# Supplementary Note: Sequential Residue Replacements in a Minibinder Directed at Phosphatase YniC

Target, phosphatase YniC from Eubacteriales: MIKGAIFDVDGTLLDTMPIWTNSGANYLASLGIEAEPRLGDKLFAMTVDMGAEYLKANYGLPQSCREIAKGINGIVEGHYFNDADFKLGARELLDRMKSAKIPLAIATSTEKYCIEAAFDRLGYKDYFDVILTCGEVGASKSNPKIFFEAVAALGTPIEDTWLFEDGLYSIKTAKAEGFKIVGVYDKVSEADQEGIKQYADIYVKDLIEFTLI

Starting design, a 73-residue minibinder and the first reference: GLEAVLRELDRYGDDPLPATEEVRYAANLLFQYLMENSPRLSPGQRQEIRTRIEAIPEERLREVAMDVFKIFQ

In silico complex, binder last:
């Protein structure tokens, strides 16, 4: 029985991973520069600051690394405000859970104002009993703190609270603490799928496949 | 220091199923060290770093660590 649900956003509820992986190339395009092939794959393994230094060095950019990082972040943030949309099956799952009166939390590494803007525009902001960010809790998802704060806010027992996630790192963290895991495929995380399948209690290619409710 | 960073690269590089975030974390340790220390590295130290990166078994960490290293060459 599912008594509570915690959702990651990027790559789980929203199809926003391409926004992140394309951000470097889109930034270069805004400068009239054509990106090398598969730049997004290379930058995916970097922080934004590492990526900014990489772009500056490899493309000879006159902008400071701070300016480059701000430009990349601005492109990404703009998508949450304007056009970020649900992954397949996410809207329907949220509707079913709301109808079943399952309390819902978001636990995300993305800034709260971006998440709120996206879900307000999509009409789903009020579905969530709590929206928690890593910034607010002061820890990354390598630390279970965000998940503990989520269940505290939901008032649900850990063993009956399900985490929906596309990220292997978050999945490892939550699984170690006794949460039930729904691993959600995202193409950008292709390299992590073997690990995700190993740790998840349920693995789905998309949220239509999740039928436990 | 350098030896601590290289030891963390070895630790994460030996993981057969690292999460992408773990790869990013380990690469960032090297990045921060080089940001701070690169102008003071001898040619021998640069070669040691390159050799240790090339020896990393896990492909993704090896590739991103090398990209990071090359920024400061």
């Amino acid at each position: 029985m599912i008594k509570g649900a915690i959702f990651d956003v990027d790559g789980t509820l929203l199809d926003t991973m391409p926004i992140w992986t394309n951000s470097g190339a889109n930034y270069l395009a805004s400068l009239g520069i054509e990106a090398e092939p598969r730049l997004g794959d290379k930058l995916f393994a970097m922080t934004v600051d590492m990526g900014a230094e990489y772009l500056k060095a490899n493309y000879g950019l006159p902008q400071s690394c701070r300016e480059i990082a701000k430009g990349i972040n601005g492109i990404v943030e703009g998508h949450y405000f304007n056009d970020a949309d649900f992954k397949l099956g996410a809207r329907e799952l949220l509707d079913r859970m709301k109808s079943a009166k399952i309390p819902l939390a978001i636990a995300t590494s993305t800034e709260k104002y971006c998440i709120e803007a996206a879900f307000d525009r999509l009409g789903y902001k009020d579905y969530f009993d709590v929206i928690l960010t890593c910034g607010e809790v002061g820890a990354s998802k390598s630390n279970p703190k965000i998940f503990f704060e989520a269940v505290a806010a939901l008032g649900t027992p850990i063993e009956d609270t399900w985490l929906f996630e596309d990220g292997l790192y978050s999945i490892k963290t939550a699984k170690a603490e006794g949460f039930k895991i729904v691993g959600v495929y995202d193409k950008v995380s292709e390299a992590d799928q073997e690990g995700i399948k190993q740790y998840a209690d349920i693995y789905v290619k998309d949220l239509i496949e999740f039928t436990l409710i | 220091g350098l030896e601590a960073v290289l030891r963390e690269l070895d630790r994460y590089g030996d993981d057969p199923l690292p999460a992408t975030e773990e790869v990013r974390y380990a690469a960032n340790l090297l990045f921060q060290y080089l940001m701070e220390n690169s102008p003071r590295l001898s040619p021998g130290q640069r070669q040691e770093i390159r050799t240790r990166i090339e020896a990393i078994p896990e492909e993704r960490l090896r590739e991103v660590a090398m990209d990071v290293f090359k920024i400061f060459q």

All structures and binding effects described here were computed from model-generated interfaces; none was measured.

**1.** Candidate 1 carried p.Arg24Lys and p.Ile71Ser in the starting design, and its predicted binding was weaker than the reference's. Arg24, on binder helix 2, had used its side chain to hydrogen-bond the backbone of target Phe44 and Met46; Lys24 still lay against Ala45, Met46 and Thr47 but made neither bond. On helix 4, Ile71 had packed on target Glu53 and Tyr54, whereas Ser71 hardly reached them. Lost hydrogen bonds and lost nonpolar bulk may both have contributed, and the pair cannot be separated. The starting design remained the reference.

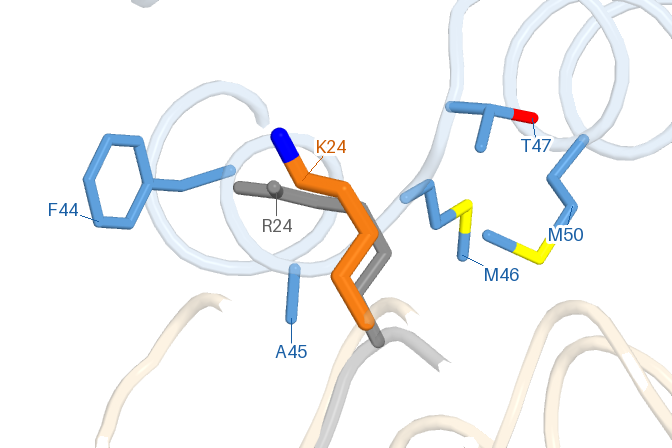
Close-up of p.Arg24Lys, with the old side chain in gray, the new one in orange and target residues Phe44, Ala45, Met46, Thr47 and Met50 in blue. These views use one predicted model apiece and draw its polar contacts as dashes; a bond that most other predictions lack is treated as absent in the text.

**2.** Candidate 2 placed p.Pro18Leu in the loop leading into helix 2, and predicted binding became far stronger. The contacts do not account for so large a gain: both Pro18 and Leu18 only grazed target Leu168 and Asp192. An effect on the binder's own loop is possible, since proline restricts the backbone and leucine does not, but this is an inference. Leu18 was carried forward in the new reference.

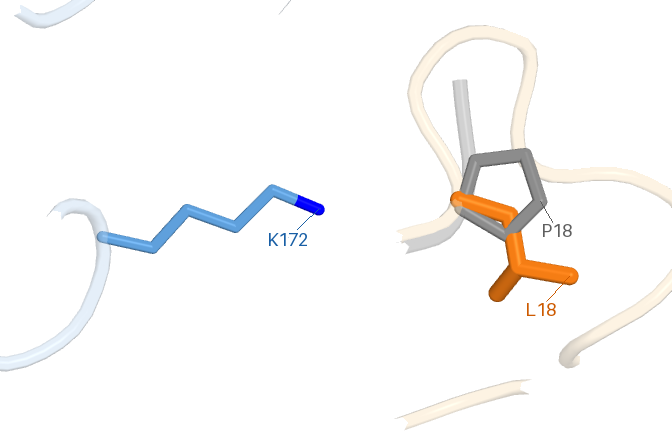
Close-up of p.Pro18Leu, with target residue Lys172 drawn.

**3.** Candidate 3 tested p.Asn28Glu on helix 2 and scored level with the reference. Both Asn28 and Glu28 packed on target Thr47 and Met50, while the neighboring Phe31 gave up its contact with target Asp49. The retained packing probably explains why the added negative charge was predicted to be harmless. The reference was unchanged.

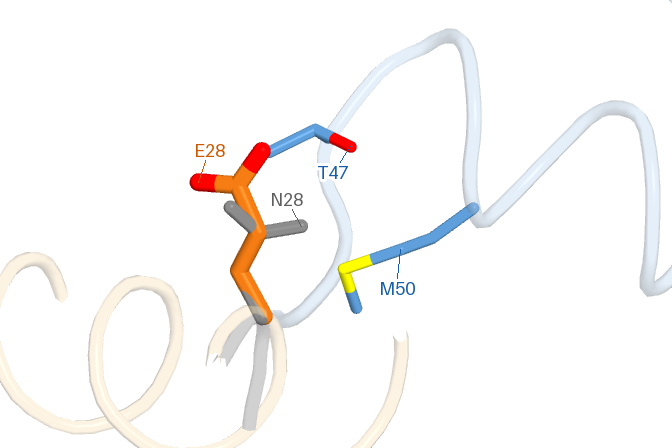
Close-up of p.Asn28Glu, with target residues Thr47 and Met50 drawn.

**4.** Candidate 4 introduced p.Glu22Lys on helix 2, which was predicted to be harmful. Glu22 had packed on target Tyr169 and formed a salt bridge with target Lys172; Lys22 held no steady contact with the target. Binder residues Asp15 and Leu17 also lost their bonds to Lys172, and Asp67 no longer packed on target Lys42. Repulsion between two positive charges, Lys22 and the target's Lys172, is a likely reason. Glu22 stayed in the reference.

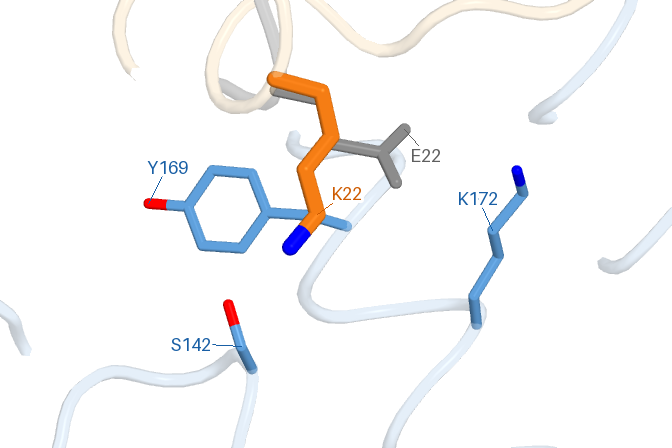
Close-up of p.Glu22Lys, with target residues Ser142, Tyr169 and Lys172 drawn.

**5.** Candidate 5 carried p.Leu18Ser, at the loop position altered in candidate 2, and was expected to reduce affinity greatly. Neither Leu18 nor Ser18 did more than brush the target, near Leu168 and Asp192. The recorded loss was elsewhere: binder Asp15 no longer formed its salt bridge with target Lys172. That loss may have contributed, but the direct contacts of residue 18 leave the size of the drop unexplained. The reference kept Leu18.

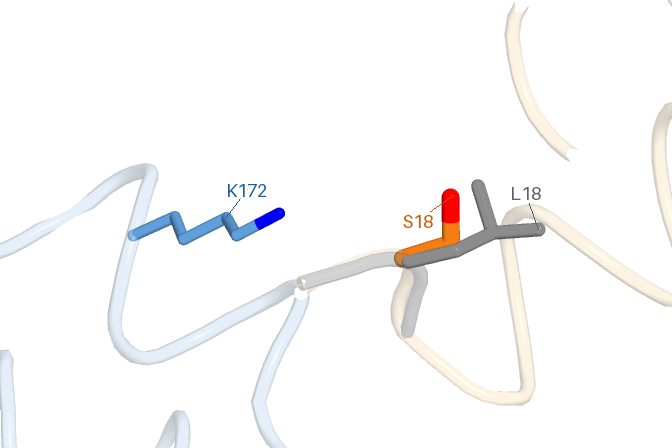
Close-up of p.Leu18Ser, with target residue Lys172 drawn.

**6.** Candidate 6 changed the last residue of the binder, p.Gln73Glu, and its predicted binding was essentially unaltered. Neither Gln73 nor Glu73 had a steady contact with the target, which fits the absence of an effect. The reference stood.

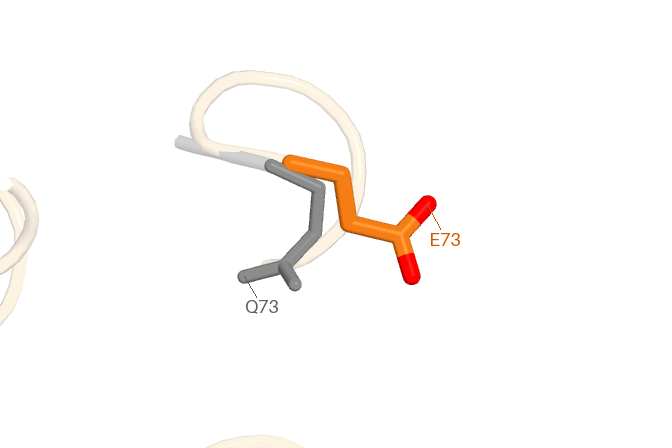
Close-up of p.Gln73Glu, where no target residue is close enough to be drawn.

**7.** Candidate 7 combined p.Val23Asp and p.Phe31Tyr, both on helix 2, and scored far below the reference. Val23 had only skimmed target Ala45, and Asp23 made no steady contact. Tyr31 kept the packing of Phe31 on target Met50 and Glu53 but not on Asp49. Nearby, Arg24 lost its bond to the backbone of Met46, Met35 its contact with Glu53, and Arg60 its contact with Ala191. Added polarity on a largely nonpolar stretch may have been unfavorable, though the two replacements cannot be told apart. Neither was retained.

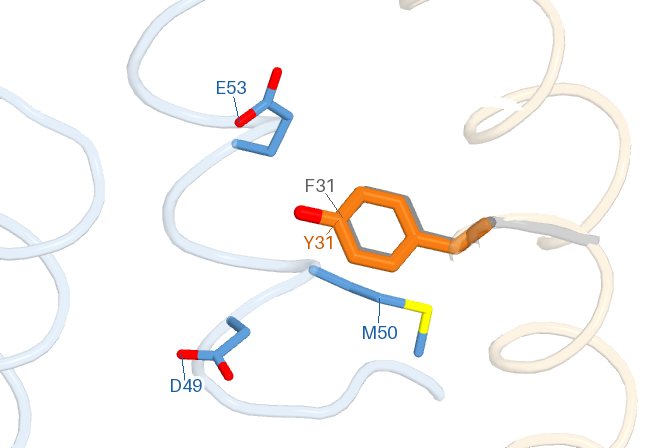
Close-up of p.Phe31Tyr, with target residues Asp49, Met50 and Glu53 drawn.

**8.** Candidate 8 returned to position 22 with p.Glu22Gln, which was predicted to be harmless. Gln22 still packed on target Tyr169, although the salt bridge to target Lys172 was gone; binder Leu17 gained packing on target Glu194. Unlike Lys22 in candidate 4, neutral Gln22 brought no positive charge towards Lys172, which may be why it was tolerated. The reference retained Glu22.

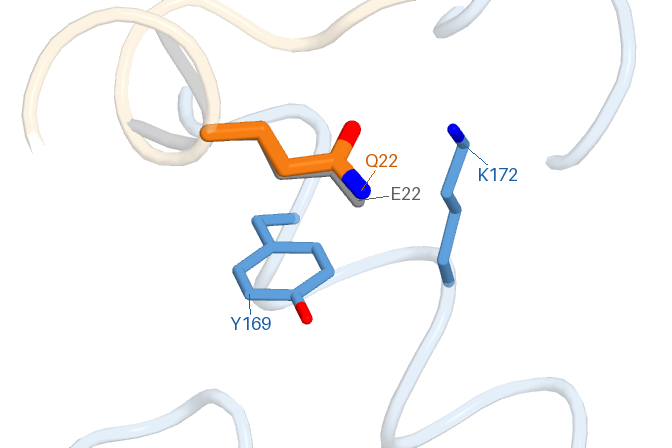
Close-up of p.Glu22Gln, with target residues Tyr169 and Lys172 drawn.

**9.** Candidate 9 joined p.Phe31Met on helix 2 to p.Asp67Tyr on helix 4, and predicted binding was far weaker. Phe31 had packed on target Asp49, Met50 and Glu53; Met31 packed on Met46 and Met50 instead. Tyr67 still lay against target Lys42, but the salt bridge made by Asp67 was lost. Binder Arg24 shifted towards Phe44, losing Ala45 and Met46, while Asn28 gained a bond to the backbone of Ala45. Loss of an aromatic ring and of a charge pair are both plausible causes. The reference was unchanged.

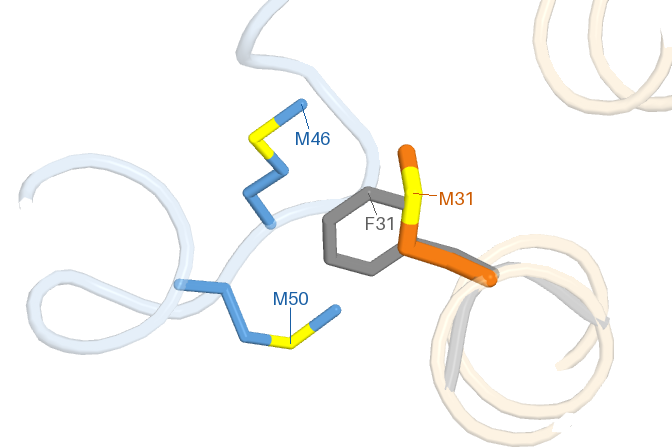
Close-up of p.Phe31Met, the old binder laid onto the new pose, with target residues Met46 and Met50 drawn.

**10.** Candidate 10 paired p.Leu17Met in the loop with p.Phe31His on helix 2, and was expected to reduce affinity greatly. Met17 kept its backbone bond to target Lys172 and touched more of the target, adding Gly195 and Tyr199 to Gln198. His31 packed on Met46 and Met50, no longer on Asp49 or Glu53, and Arg24 again moved from Ala45 and Met46 towards Phe44. The more polar His31 may have suited this site poorly, but the pair was not separated. Leu17 and Phe31 remained.

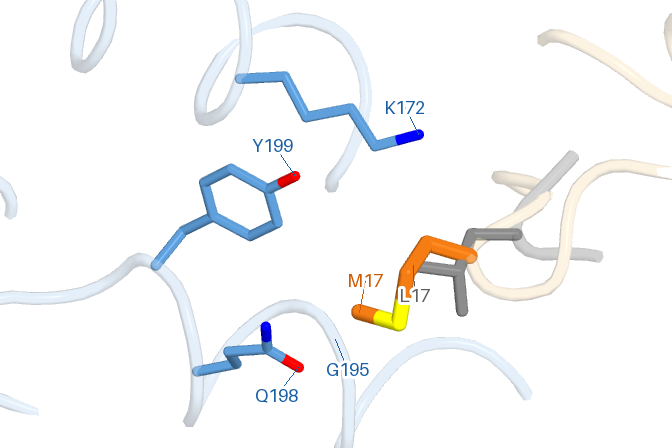
Close-up of p.Leu17Met, with target residues Lys172, Gly195, Gln198 and Tyr199 drawn.

**11.** Candidate 11 tested p.Ala19Pro in the loop and scored about the same as the reference. Pro19 packed on target Leu168 and Tyr169 just as Ala19 had. Two bonds to target Lys172 disappeared, one from the backbone of Leu17 and one from Glu22, yet no predicted cost followed; the retained nonpolar packing may have been sufficient. Ala19 stayed in the reference.

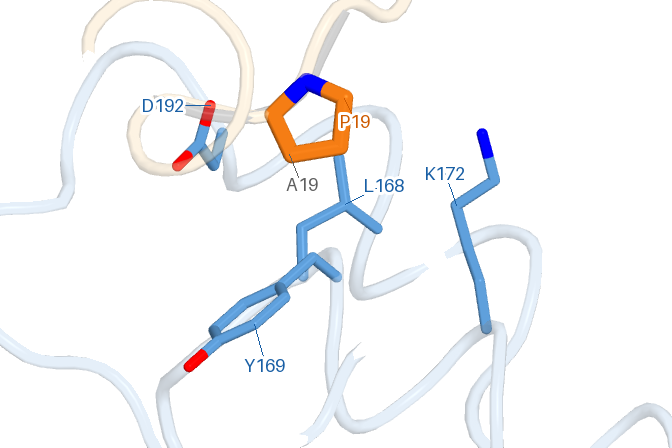
Close-up of p.Ala19Pro, with target residues Leu168, Tyr169, Lys172 and Asp192 drawn.

**12.** Candidate 12 combined p.Ala19Ser with p.Ile71Gln, and its predicted binding was far weaker. Ser19 kept the contacts of Ala19 with target Leu168 and Tyr169. Gln71, however, made only marginal contact where Ile71 had packed on Glu53 and Tyr54, and binder Ala27, Phe31 and Met35 lost contacts with Met50, Asp49 and Glu53 respectively. The contacts point towards lost nonpolar packing at position 71, without proving it. The reference stood.

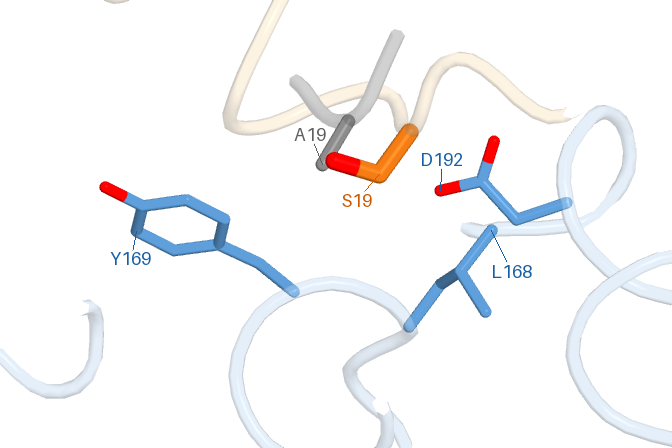
Close-up of p.Ala19Ser, with target residues Leu168, Tyr169 and Asp192 drawn.

**13.** Candidate 13 carried p.Val64Thr and p.Ile71Asp, both on helix 4, and scored below the reference. Thr64 packed on target Ala45 but no longer on Met46. Asp71 actually gained contacts, touching Ala57 and bonding to Asn58 and the backbone of Tyr54. These polar gains evidently did not compensate in the prediction, perhaps because Asp71 also sat against the like-charged Glu53. Neither replacement was kept.

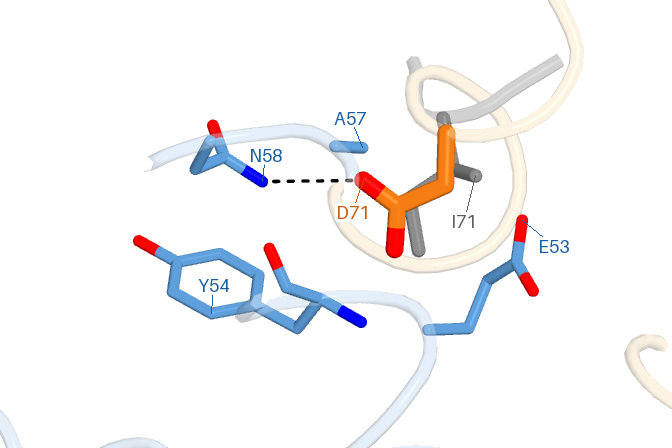
Close-up of p.Ile71Asp, with target residues Glu53, Tyr54, Ala57 and Asn58 drawn.

**14.** Candidate 14 joined p.Asp14Ala on helix 1 to p.Thr20Ile at the start of helix 2, and was expected to enhance affinity. Residue 14 had no steady target contact before or after. Thr20 had packed on target Phe44 and bonded Asp192 through both backbone and side chain; Ile20 gave up the side-chain bond, kept the backbone one and added packing on Ala45. Greater nonpolar contact may have helped, but the share of each replacement is unknown. Both entered the new reference, alongside Leu18.

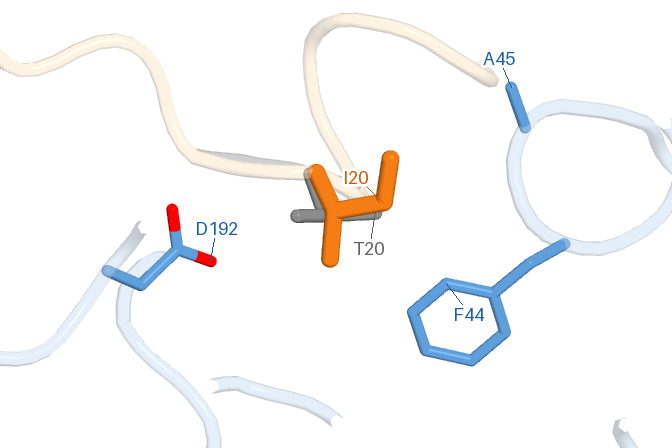
Close-up of p.Thr20Ile, with target residues Phe44, Ala45 and Asp192 drawn.

**15.** Candidate 15 placed a large aromatic residue in the loop, p.Ala19Trp, and this was predicted to be harmful. Trp19 packed on target Leu168 and Lys172 but left Tyr169. The backbone bonds of Leu17 to Lys172 and of Ile20 to Asp192 were lost, as was the Glu22 salt bridge. Because Pro19 had been tolerated without the two Lys172 bonds, their loss alone is a poor explanation; the bulk of tryptophan may have disturbed the loop. Ala19 was retained.

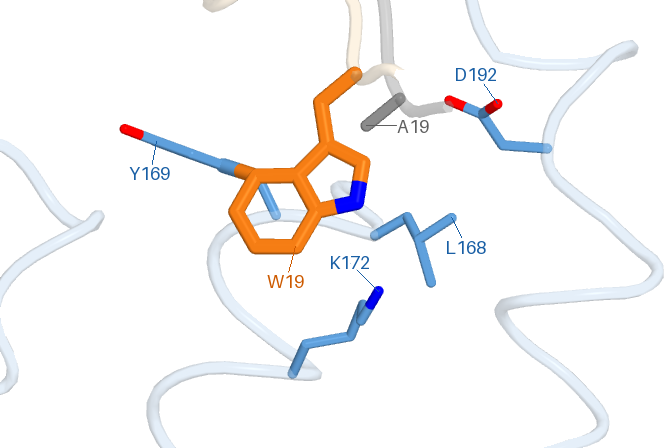
Close-up of p.Ala19Trp, with target residues Leu168, Tyr169, Lys172 and Asp192 drawn.

**16.** Candidate 16 combined p.Phe31Met with p.Asp67Asn, and scored far below the reference. Met31 again packed on target Met46 and Met50 rather than Asp49, Met50 and Glu53. Asn67 held no steady contact, whereas Asp67 had formed a salt bridge with Lys42 and packed on Tyr54. Loss of the aromatic ring, the negative charge or both could be responsible. The reference was unchanged.

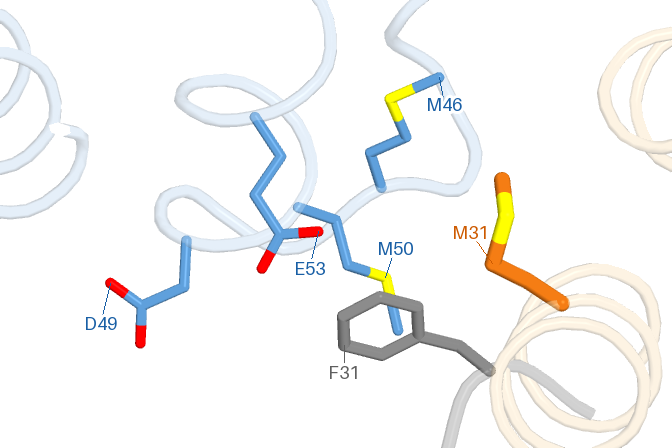
Close-up of p.Phe31Met, with target residues Met46, Asp49, Met50 and Glu53 drawn.

**17.** Candidate 17 carried p.Ile20Thr and p.Ala27Gly on helix 2, and predicted binding was weaker. Thr20 regained a side-chain bond to target Asp192 but lost packing on Ala45; Gly27 scarcely met Met50, on which Ala27 had packed. Reduced nonpolar contact at both positions fits the result, with neither isolated. Ile20 and Ala27 stayed.

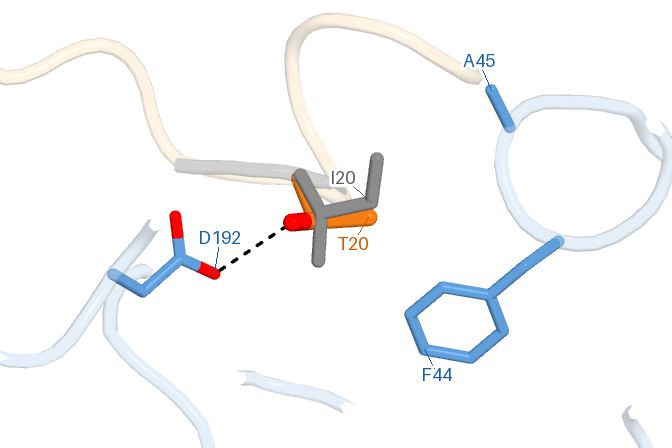
Close-up of p.Ile20Thr, with target residues Phe44, Ala45 and Asp192 drawn.

**18.** Candidate 18 paired p.Leu18Arg with p.Ile20His, and was expected to reduce affinity greatly. Arg18, like Leu18, only skimmed target Leu168 and Asp192. His20 kept the contacts of Ile20 and added a side-chain bond to the backbone of Phe44, while Ala27 lost its packing on Met50. The contacts do not explain the size of the fall; exchanging two nonpolar side chains for polar ones may have been costly. The reference from candidate 14 was retained.

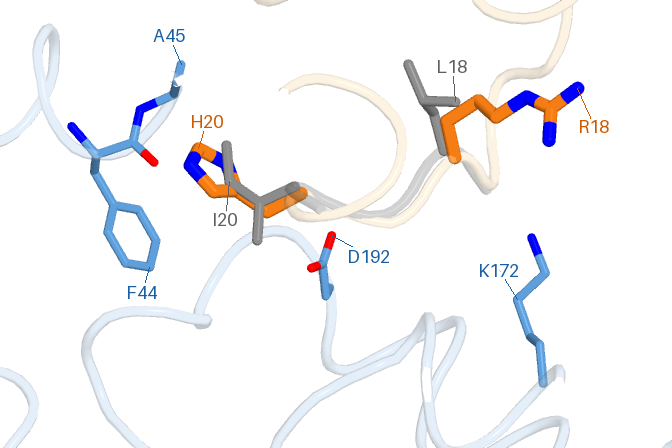
Close-up of p.Ile20His and p.Leu18Arg, with target residues Phe44, Ala45, Lys172 and Asp192 drawn.

The best-scoring design was therefore candidate 14, which differed from the starting design by p.Asp14Ala, p.Pro18Leu and p.Thr20Ile, and whose predicted binding was far stronger: GLEAVLRELDRYGADPLLAIEEVRYAANLLFQYLMENSPRLSPGQRQEIRTRIEAIPEERLREVAMDVFKIFQ

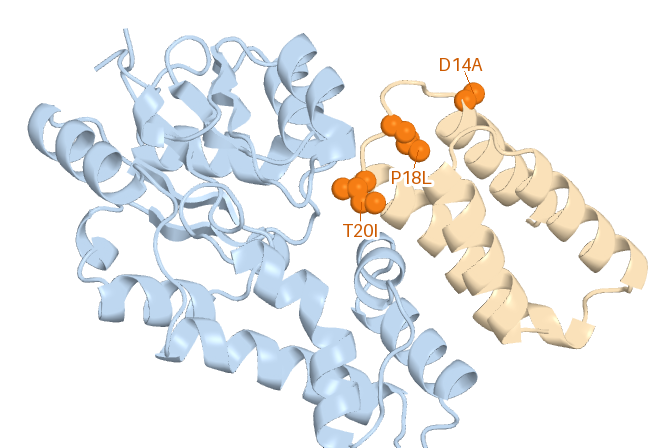
The whole final complex, with the target in pale blue, the binder in pale orange and the side chains that differ from the starting design as orange spheres.

**What this target wants from a binder.** The predictions favored a nonpolar helix 2 face against target Phe44 to Glu53, flanked by selected polar contacts. Position 31 appeared to need phenylalanine: tyrosine, methionine and histidine all accompanied large losses, though always with a second replacement. Position 71 favored isoleucine against Glu53 and Tyr54, since serine, glutamine and aspartate each occurred in weaker candidates, again in pairs. At position 20, isoleucine was favored over threonine and histidine, with the same reservation.

Position 18 gave the clearest single-replacement evidence: leucine was strongly preferred to proline and serine, for reasons its contacts do not show. Position 19 favored a small or compact residue; alanine and proline scored alike, and tryptophan was worse. Near target Lys172, position 22 accepted glutamate or glutamine but not lysine, so avoiding positive charge mattered more than keeping the salt bridge. Arg24 and Asp67 offered matching polar contacts to the Phe44 backbone and to Lys42, and keeping them was the cautious choice, although neither was tested alone. Position 28 tolerated asparagine or glutamate. Overall, the predictions advised against trading nonpolar contact for extra hydrogen bonds.